Scientist: The target is an acyltransferase with this sequence: MKVGKNTVLPKMHVTWPHQVSIGNKCILEHNISFKFDGIQKPGPSITIGDNAFIGSGCEFNIRKAIHIGNDALIASGCKFIDHDHGYKLGSAIRVQHGVEAEITLGNDVWLGCNVVVLKGVTIGNGGIVAAGAVVTKSIPENEVWGGIPARKLSGRK

The starting design is a 64-residue minibinder: SSEADRIVSEEEIGAYFLEAAGSSEALDALKATERARMEKDVEKLRAALKEYKRLLKKYRKEQQ

Predicted starting complex, target first:
Amino acid sequence: MKVGKNTVLPKMHVTWPHQVSIGNKCILEHNISFKFDGIQKPGPSITIGDNAFIGSGCEFNIRKAIHIGNDALIASGCKFIDHDHGYKLGSAIRVQHGVEAEITLGNDVWLGCNVVVLKGVTIGNGGIVAAGAVVTKSIPENEVWGGIPARKLSGRK
Amino acid sequence: SSEADRIVSEEEIGAYFLEAAGSSEALDALKATERARMEKDVEKLRAALKEYKRLLKKYRKEQQ
Repeated sequence: MKVGKNTVLPKMHVTWPHQVSIGNKCILEHNISFKFDGIQKPGPSITIGDNAFIGSGCEFNIRKAIHIGNDALIASGCKFIDHDHGYKLGSAIRVQHGVEAEITLGNDVWLGCNVVVLKGVTIGNGGIVAAGAVVTKSIPENEVWGGIPARKLSGRK
Repeated sequence: SSEADRIVSEEEIGAYFLEAAGSSEALDALKATERARMEKDVEKLRAALKEYKRLLKKYRKEQQ
């Protein structure tokens, strides 16, 4: 696992350390899970830039990739899931593979606590997501979204 | 939990967010409040929370 200068890591769950890269001056709280469950490949597939704050209990459940820019503020209990399961009749759902699509968070993104970010979502620079939201669609830069599913509340002006 | 969490909880930050969603100034102050809470910086937290409340009151007055 690649870790930048002045970043202190607590105890955490990391399935494949080579898949995780964390930049400089990051603060990570306890009980974070970096779970990579994709095809065996060179890393990193889970990347966090500099000066990020990642709250307790956040879970990165990744089969393809997640990339987070600089200055991210991610509150407690956020979950990032870049895949789903198929649900065709004739087979159990748990054994069906769905679509994998990477997640991207730009710079200066703020996620409130217990936000869920789903496959293929891009949150542009300065995007803000209210606590408890489920983000199913990409958020343009500097916009403020919330709810289940998340919808635009306002823009940063 | 910490002294920072007793000053303002994650749930309270979430509620304050919804009150301030229409004001970029208030949201910026709330982001600073959340960052101070996560850093456990009590002095910075008290100052940022005070500024948030001031800006929210200003925003509400402007909506009347």

Where do they meet?

Colleague: The binder's second and third helices lie across a largely hydrophobic target surface, formed by loop residues F53, L73, W110 and I128 and strand residue V144. The target's S76, D108 and R156 offer polar partners. All structures and binding outcomes here are computed, not measured.

Scientist: The first round is M38K. What does that replace?

Colleague: A methionine on binder helix 3 that rests against the target's F53 and L73. With lysine, predicted binding is far weaker. No reliable bound arrangement emerges, probably because a charge is poorly tolerated against these hydrophobic side chains.

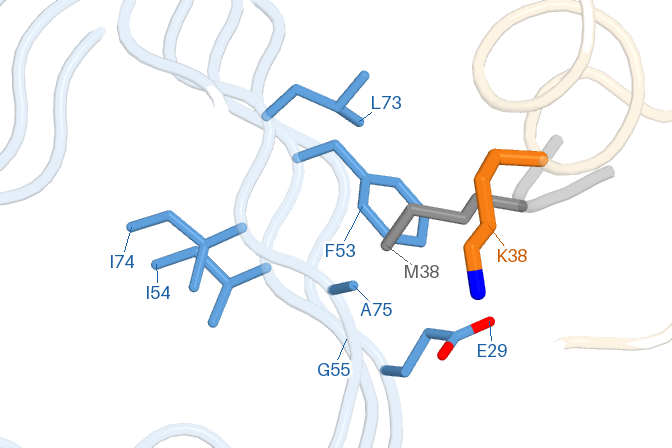
M38K, with the old side chain gray, the new one orange, and target residues including F53, L73 and A75 blue. Each close-up shows one of several predicted models, with close polar atoms joined by dashes; some don't hold up in repeat predictions, and the text doesn't count them.

Scientist: What about the opposite exchange, K31M?

Colleague: Binder K31 lies along the target's L73 and W110, forming a salt bridge with D108 and a hydrogen bond to its backbone. The mutation is predicted to impair binding severely, leaving the binder's placement uncertain. Methionine can mimic lysine's hydrocarbon stem, so the missing charged tip is the likely cause.

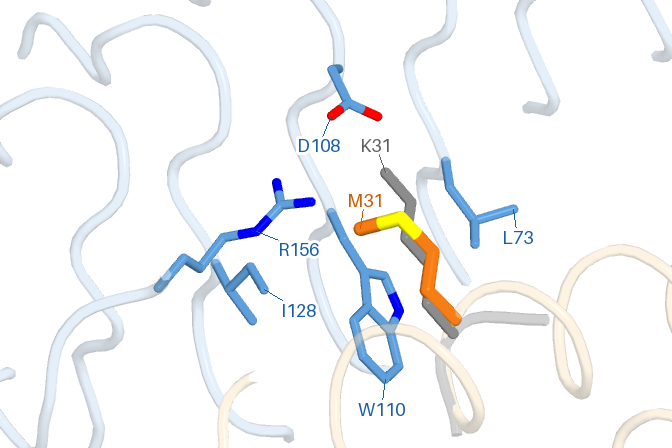
K31M beside target L73, D108 and W110.

Scientist: And F17R, on helix 2?

Colleague: Binder F17 nestles among target W110, I128, V129, A130 and V144. The predicted effect is strongly negative, with no dependable complex. Arginine presumably pays heavily for bringing its charge into this nonpolar hollow.

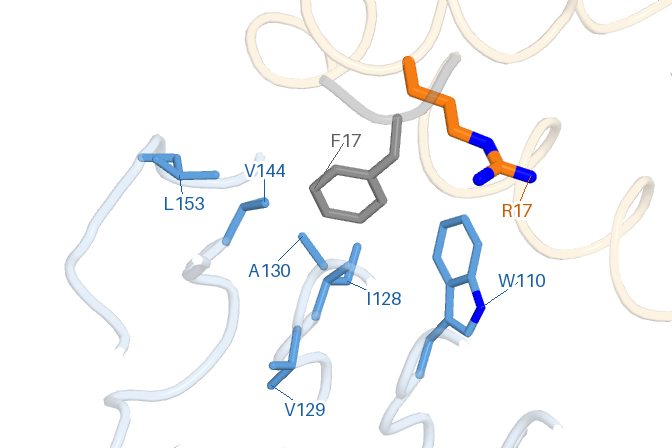
F17R among target W110, I128, A130 and V144.

Scientist: How does F17Y fare?

Colleague: It adds a hydroxyl to the ring occupying that same hollow. Predicted binding is greatly reduced. There is no trustworthy structure to inspect, but the hydroxyl may lack either room or a hydrogen-bond partner.

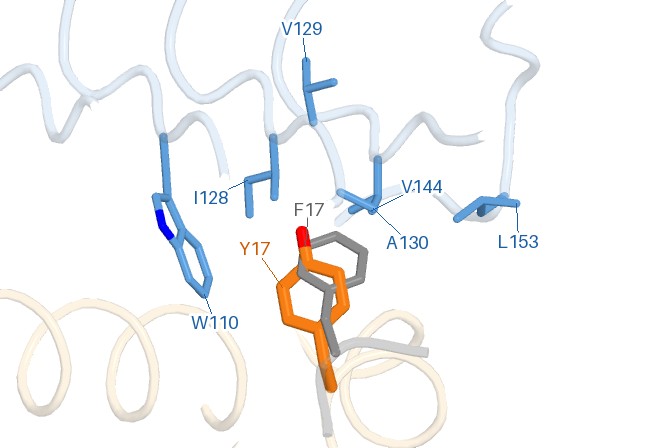
F17Y with target W110, I128, V129 and V144.

Scientist: What happens with E10L?

Colleague: E10, on binder helix 2, hydrogen-bonds to the side chain and backbone of target S76 and touches C113. Leucine is predicted to impair binding, and the binder has no well-defined position. A nonpolar side chain cannot accept those hydrogen bonds, which probably explains the loss.

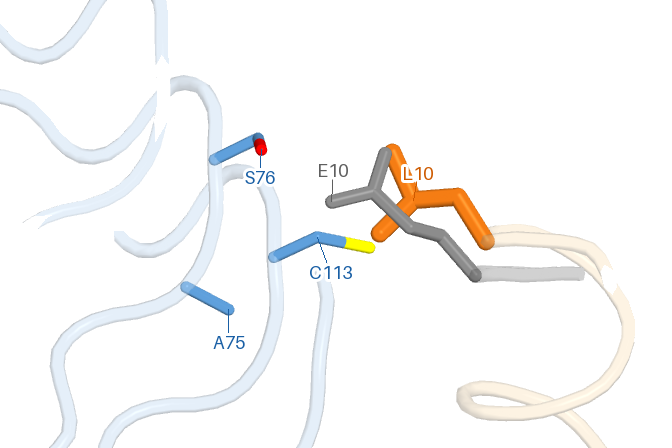
E10L near target A75, S76 and C113.

Scientist: Suppose F17H and K40G come together?

Colleague: Binder F17 sits in the hollow by target W110, while K40, in a binder loop, forms a salt bridge with target E29. Predicted binding is much weaker, without a convincing docked structure. A more polar ring or the lost charge pair could be responsible, and this round cannot separate them.

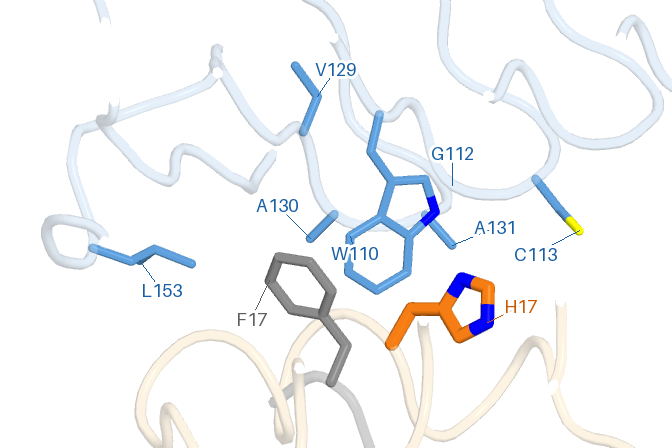
F17H with target W110, V129, A130 and A131.

Scientist: What about D28V with E39F?

Colleague: Both are on binder helix 3, where D28 pairs with target R156 and E39 leans on target F53. Predicted binding is greatly improved, and this design replaces the start as the template, the best so far. V28 makes no lasting target contact, while F39 meets target I27 as well as F53. Elsewhere, binder I13 reaches target W110, binder R35 forms a salt bridge with target D108, and binder E34 leaves target L73. An aromatic ring plausibly suits the I27 and F53 patch better than a carboxylate, though this pair alone cannot assign credit.

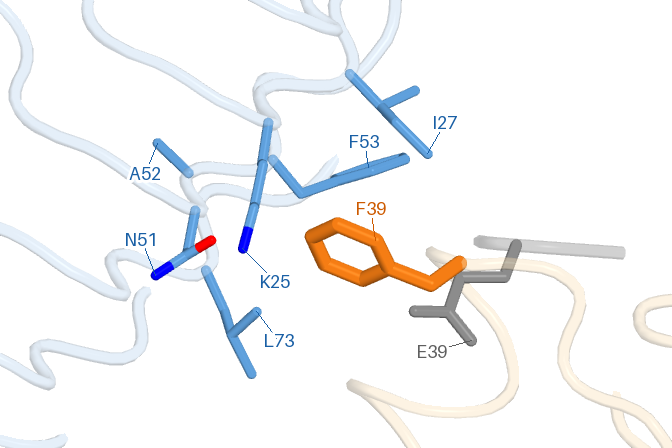
E39F beside target I27, F53 and L73.

Scientist: Then V28D puts the aspartate back. What follows?

Colleague: It replaces a valine with no steady partner. Predicted binding is stronger, and the salt bridge to target R156 returns, the likely source of the gain. This becomes the template. It differs from the start only by E39F, which singles out that mutation as the earlier benefit.

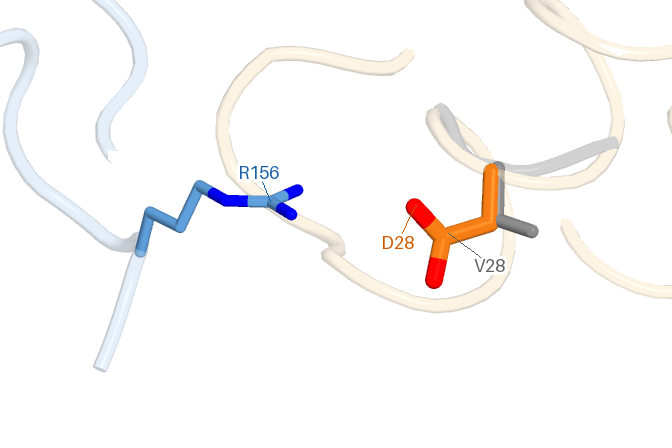
V28D and target R156.

Scientist: How does that template respond to E10D with F17Y?

Colleague: Binder E10 still contacts target S76 and C113, and F17 touches target W110, I128, A130 and V144. The pair has a large negative predicted effect, and no binding mode is credible. Tyrosine's earlier result suggests it could suffice, although the shorter acid may contribute.

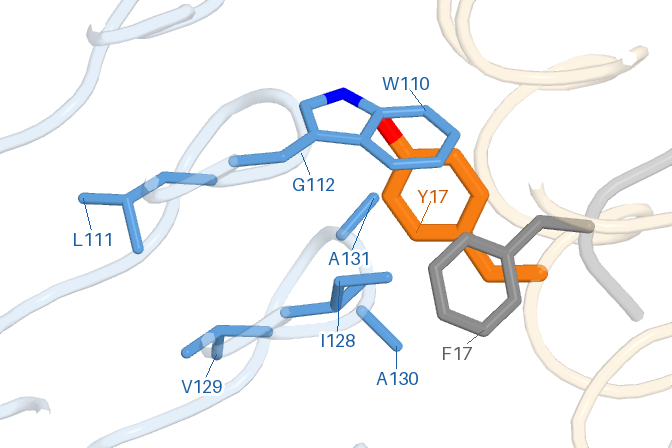
F17Y amid target W110, I128, A130 and A131.

Scientist: And F17Y with F39M?

Colleague: These alter the ring in the hollow and the ring against target I27 and F53. Together they are predicted to impair binding sharply, leaving the complex unresolved. The hydroxyl is again a suspect, so little can be inferred about methionine.

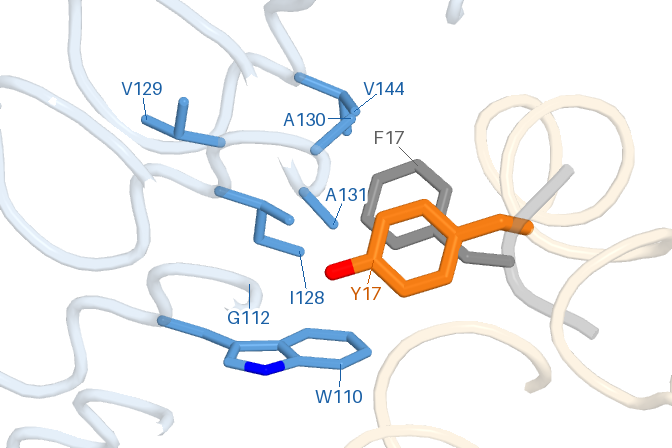
F17Y surrounded by target W110, I128, A130 and V144.

Scientist: What do L27F and E34N do?

Colleague: On binder helix 3, L27 touches target V144 and E34 lies against target W110. Predicted binding is far weaker, with no reliable placement. Phenylalanine may crowd its site, or asparagine may cover W110 poorly, but neither is isolated.

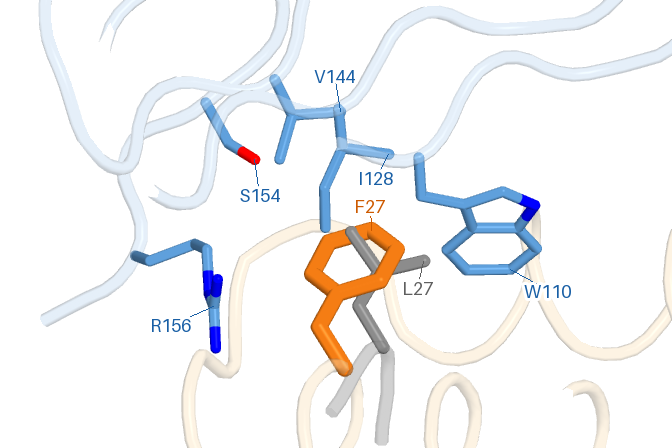
L27F near target W110, I128 and V144.

Scientist: What about G14A with Y52F?

Colleague: Neither G14 on binder helix 2 nor Y52 on helix 4 consistently touches the target. The pair is predicted to improve binding, and both mutations enter the template. A14 just grazes target A131, F52 remains without a target partner, and binder K31 shifts its packing from target D108 to L73. These small changes do not clearly explain the gain. Alanine might steady the helix, or phenylalanine might help the binder's own packing.

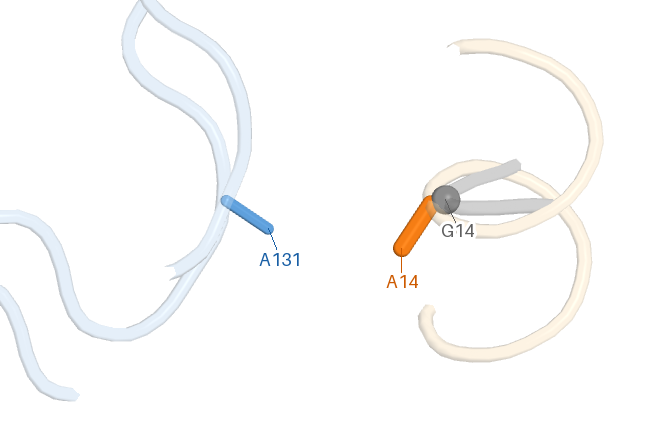
G14A beside target A131.

Scientist: How does F17W compare with this template?

Colleague: Binder F17 is still held by target W110, I128, A130 and V144. With tryptophan, predicted binding is reduced. The larger ring keeps those neighbors and adds target L153, so extra contact is not enough. The hollow seems to prefer phenylalanine's size and wholly nonpolar ring.

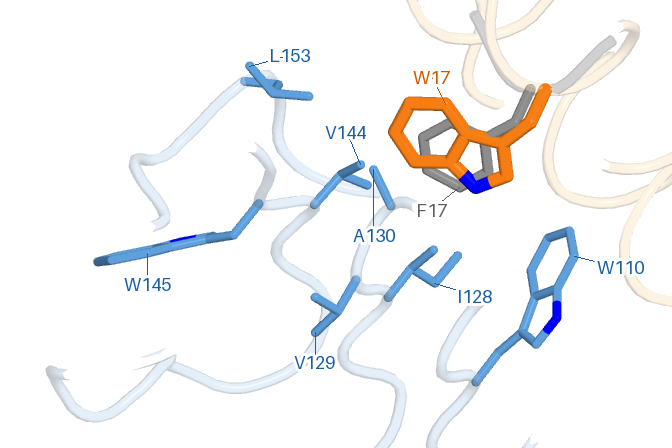
F17W among target W110, I128, V144 and L153.

Scientist: And A21L together with D28R?

Colleague: Binder A21 only brushes target S154, while D28 has its salt bridge to target R156. The predicted effect is strongly negative. L21 reaches target L153, but R28 finds no stable partner, and binder L27 loses its contacts with target W110, I128 and V144. Repulsion from R156, or leucine's bulk wedging the surfaces apart, could each contribute.

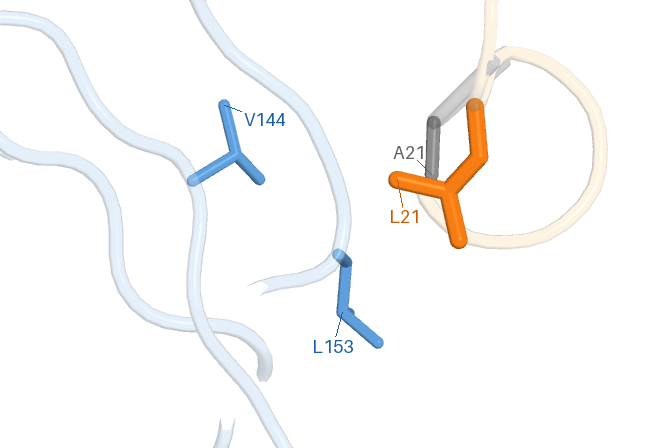
A21L with target V144 and L153.

Scientist: What does E34L give?

Colleague: Binder E34 rests on target W110. Predicted binding is much weaker with leucine, although it touches both L73 and W110. Binder K31 gains packing against target D108, and binder R35 reaches target D71 and the N51 backbone. Meanwhile, binder E10 and S24 lose hydrogen bonds to the backbones of target S76 and K157, respectively, and binder L27 leaves W110. A closer local fit may come at the expense of the wider interface.

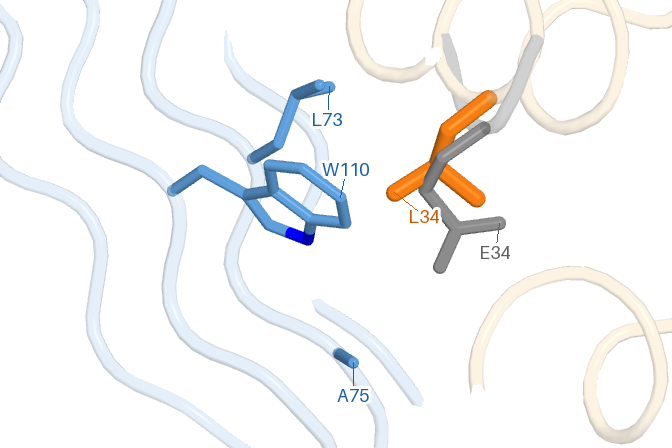
E34L beside target L73, A75 and W110.

Scientist: What about E10D alone?

Colleague: The glutamate hydrogen-bonds to target S76 and touches C113. Shortening it is predicted to impair binding. Aspartate keeps the C113 contact but loses the bonds to S76. Taken with E10L, this suggests the position needs both a hydrogen-bond acceptor and enough reach.

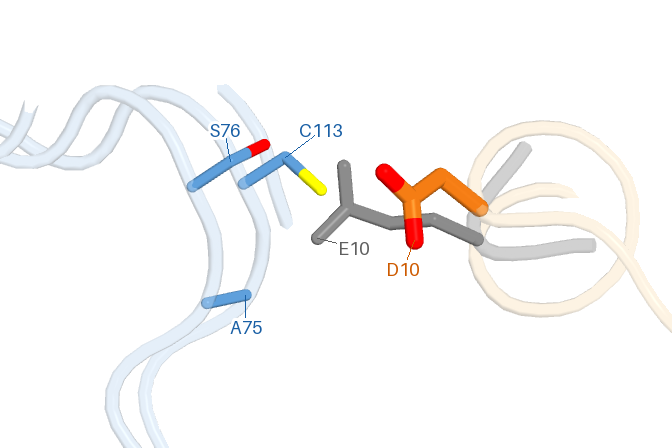
E10D with target A75, S76 and C113.

Scientist: And L27E?

Colleague: In the template, binder L27 sits against target W110, I128 and V144. Predicted binding is sharply reduced. The glutamate instead hydrogen-bonds to target S154 and forms a salt bridge with R156, and the binder shifts position. Those polar contacts apparently cannot repay the lost hydrophobic packing.

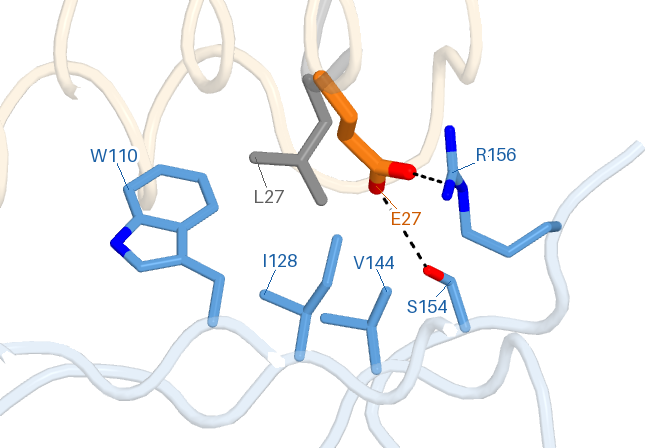
L27E near target W110, V144, S154 and R156.

Scientist: How does K31R fare?

Colleague: Binder K31 lies across target L73 and W110, its tip engaging the side chain and backbone of D108. Predicted binding is weaker with arginine. It retains those interactions and adds a hydrogen bond to the backbone of target D71, but brings its charge near target R156. Repulsion or the bulkier tip may outweigh the addition.

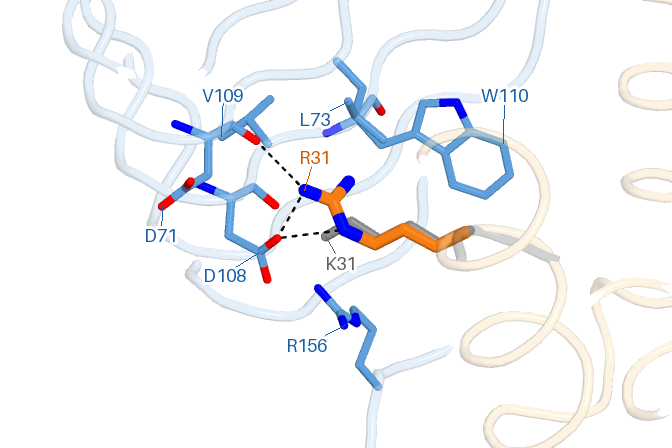
K31R among target D71, L73, D108, W110 and R156.

Scientist: Which design comes out best overall?

Colleague: The one carrying G14A, E39F and Y52F, whose predicted binding is far stronger than the start's, with a confidently modelled interface: SSEADRIVSEEEIAAYFLEAAGSSEALDALKATERARMFKDVEKLRAALKEFKRLLKKYRKEQQ

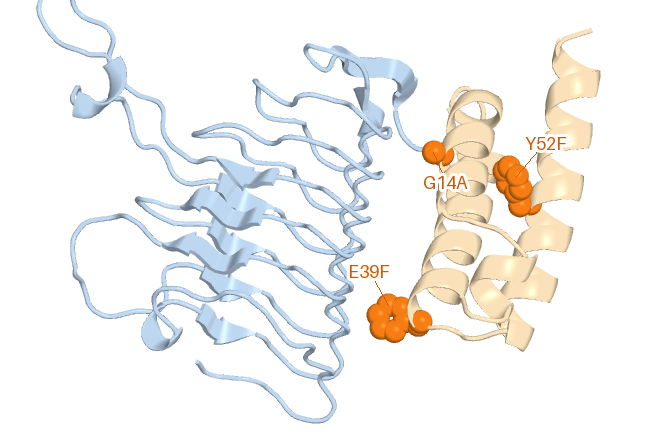
The final complex, with the target pale blue, the binder pale orange, and side chains that differ from the start as orange spheres.

Scientist: So what does this target want from a binder?

Colleague: The predictions favor a closely fitted hydrophobic center. Binder F17 and L27 cover target W110, I128 and V144, with binder I13, L30 and E34 also against W110. Binder M38 covers target F53 and L73, and phenylalanine at 39 extends that coverage to target I27. A14 and F52 are favored as a pair.

Around this center, they favor polar side chains of matching length and charge: glutamate at 10 for target S76, aspartate at 28 for target R156, and lysine at 31 for target D108, supported by binder R35.

They argue against charges at binder positions 17, 27 and 38, and against leucine at 34. Even conservative mutations such as F17Y, F17W, E10D and K31R are predicted to impair binding, so a new contact should be weighed against what it displaces.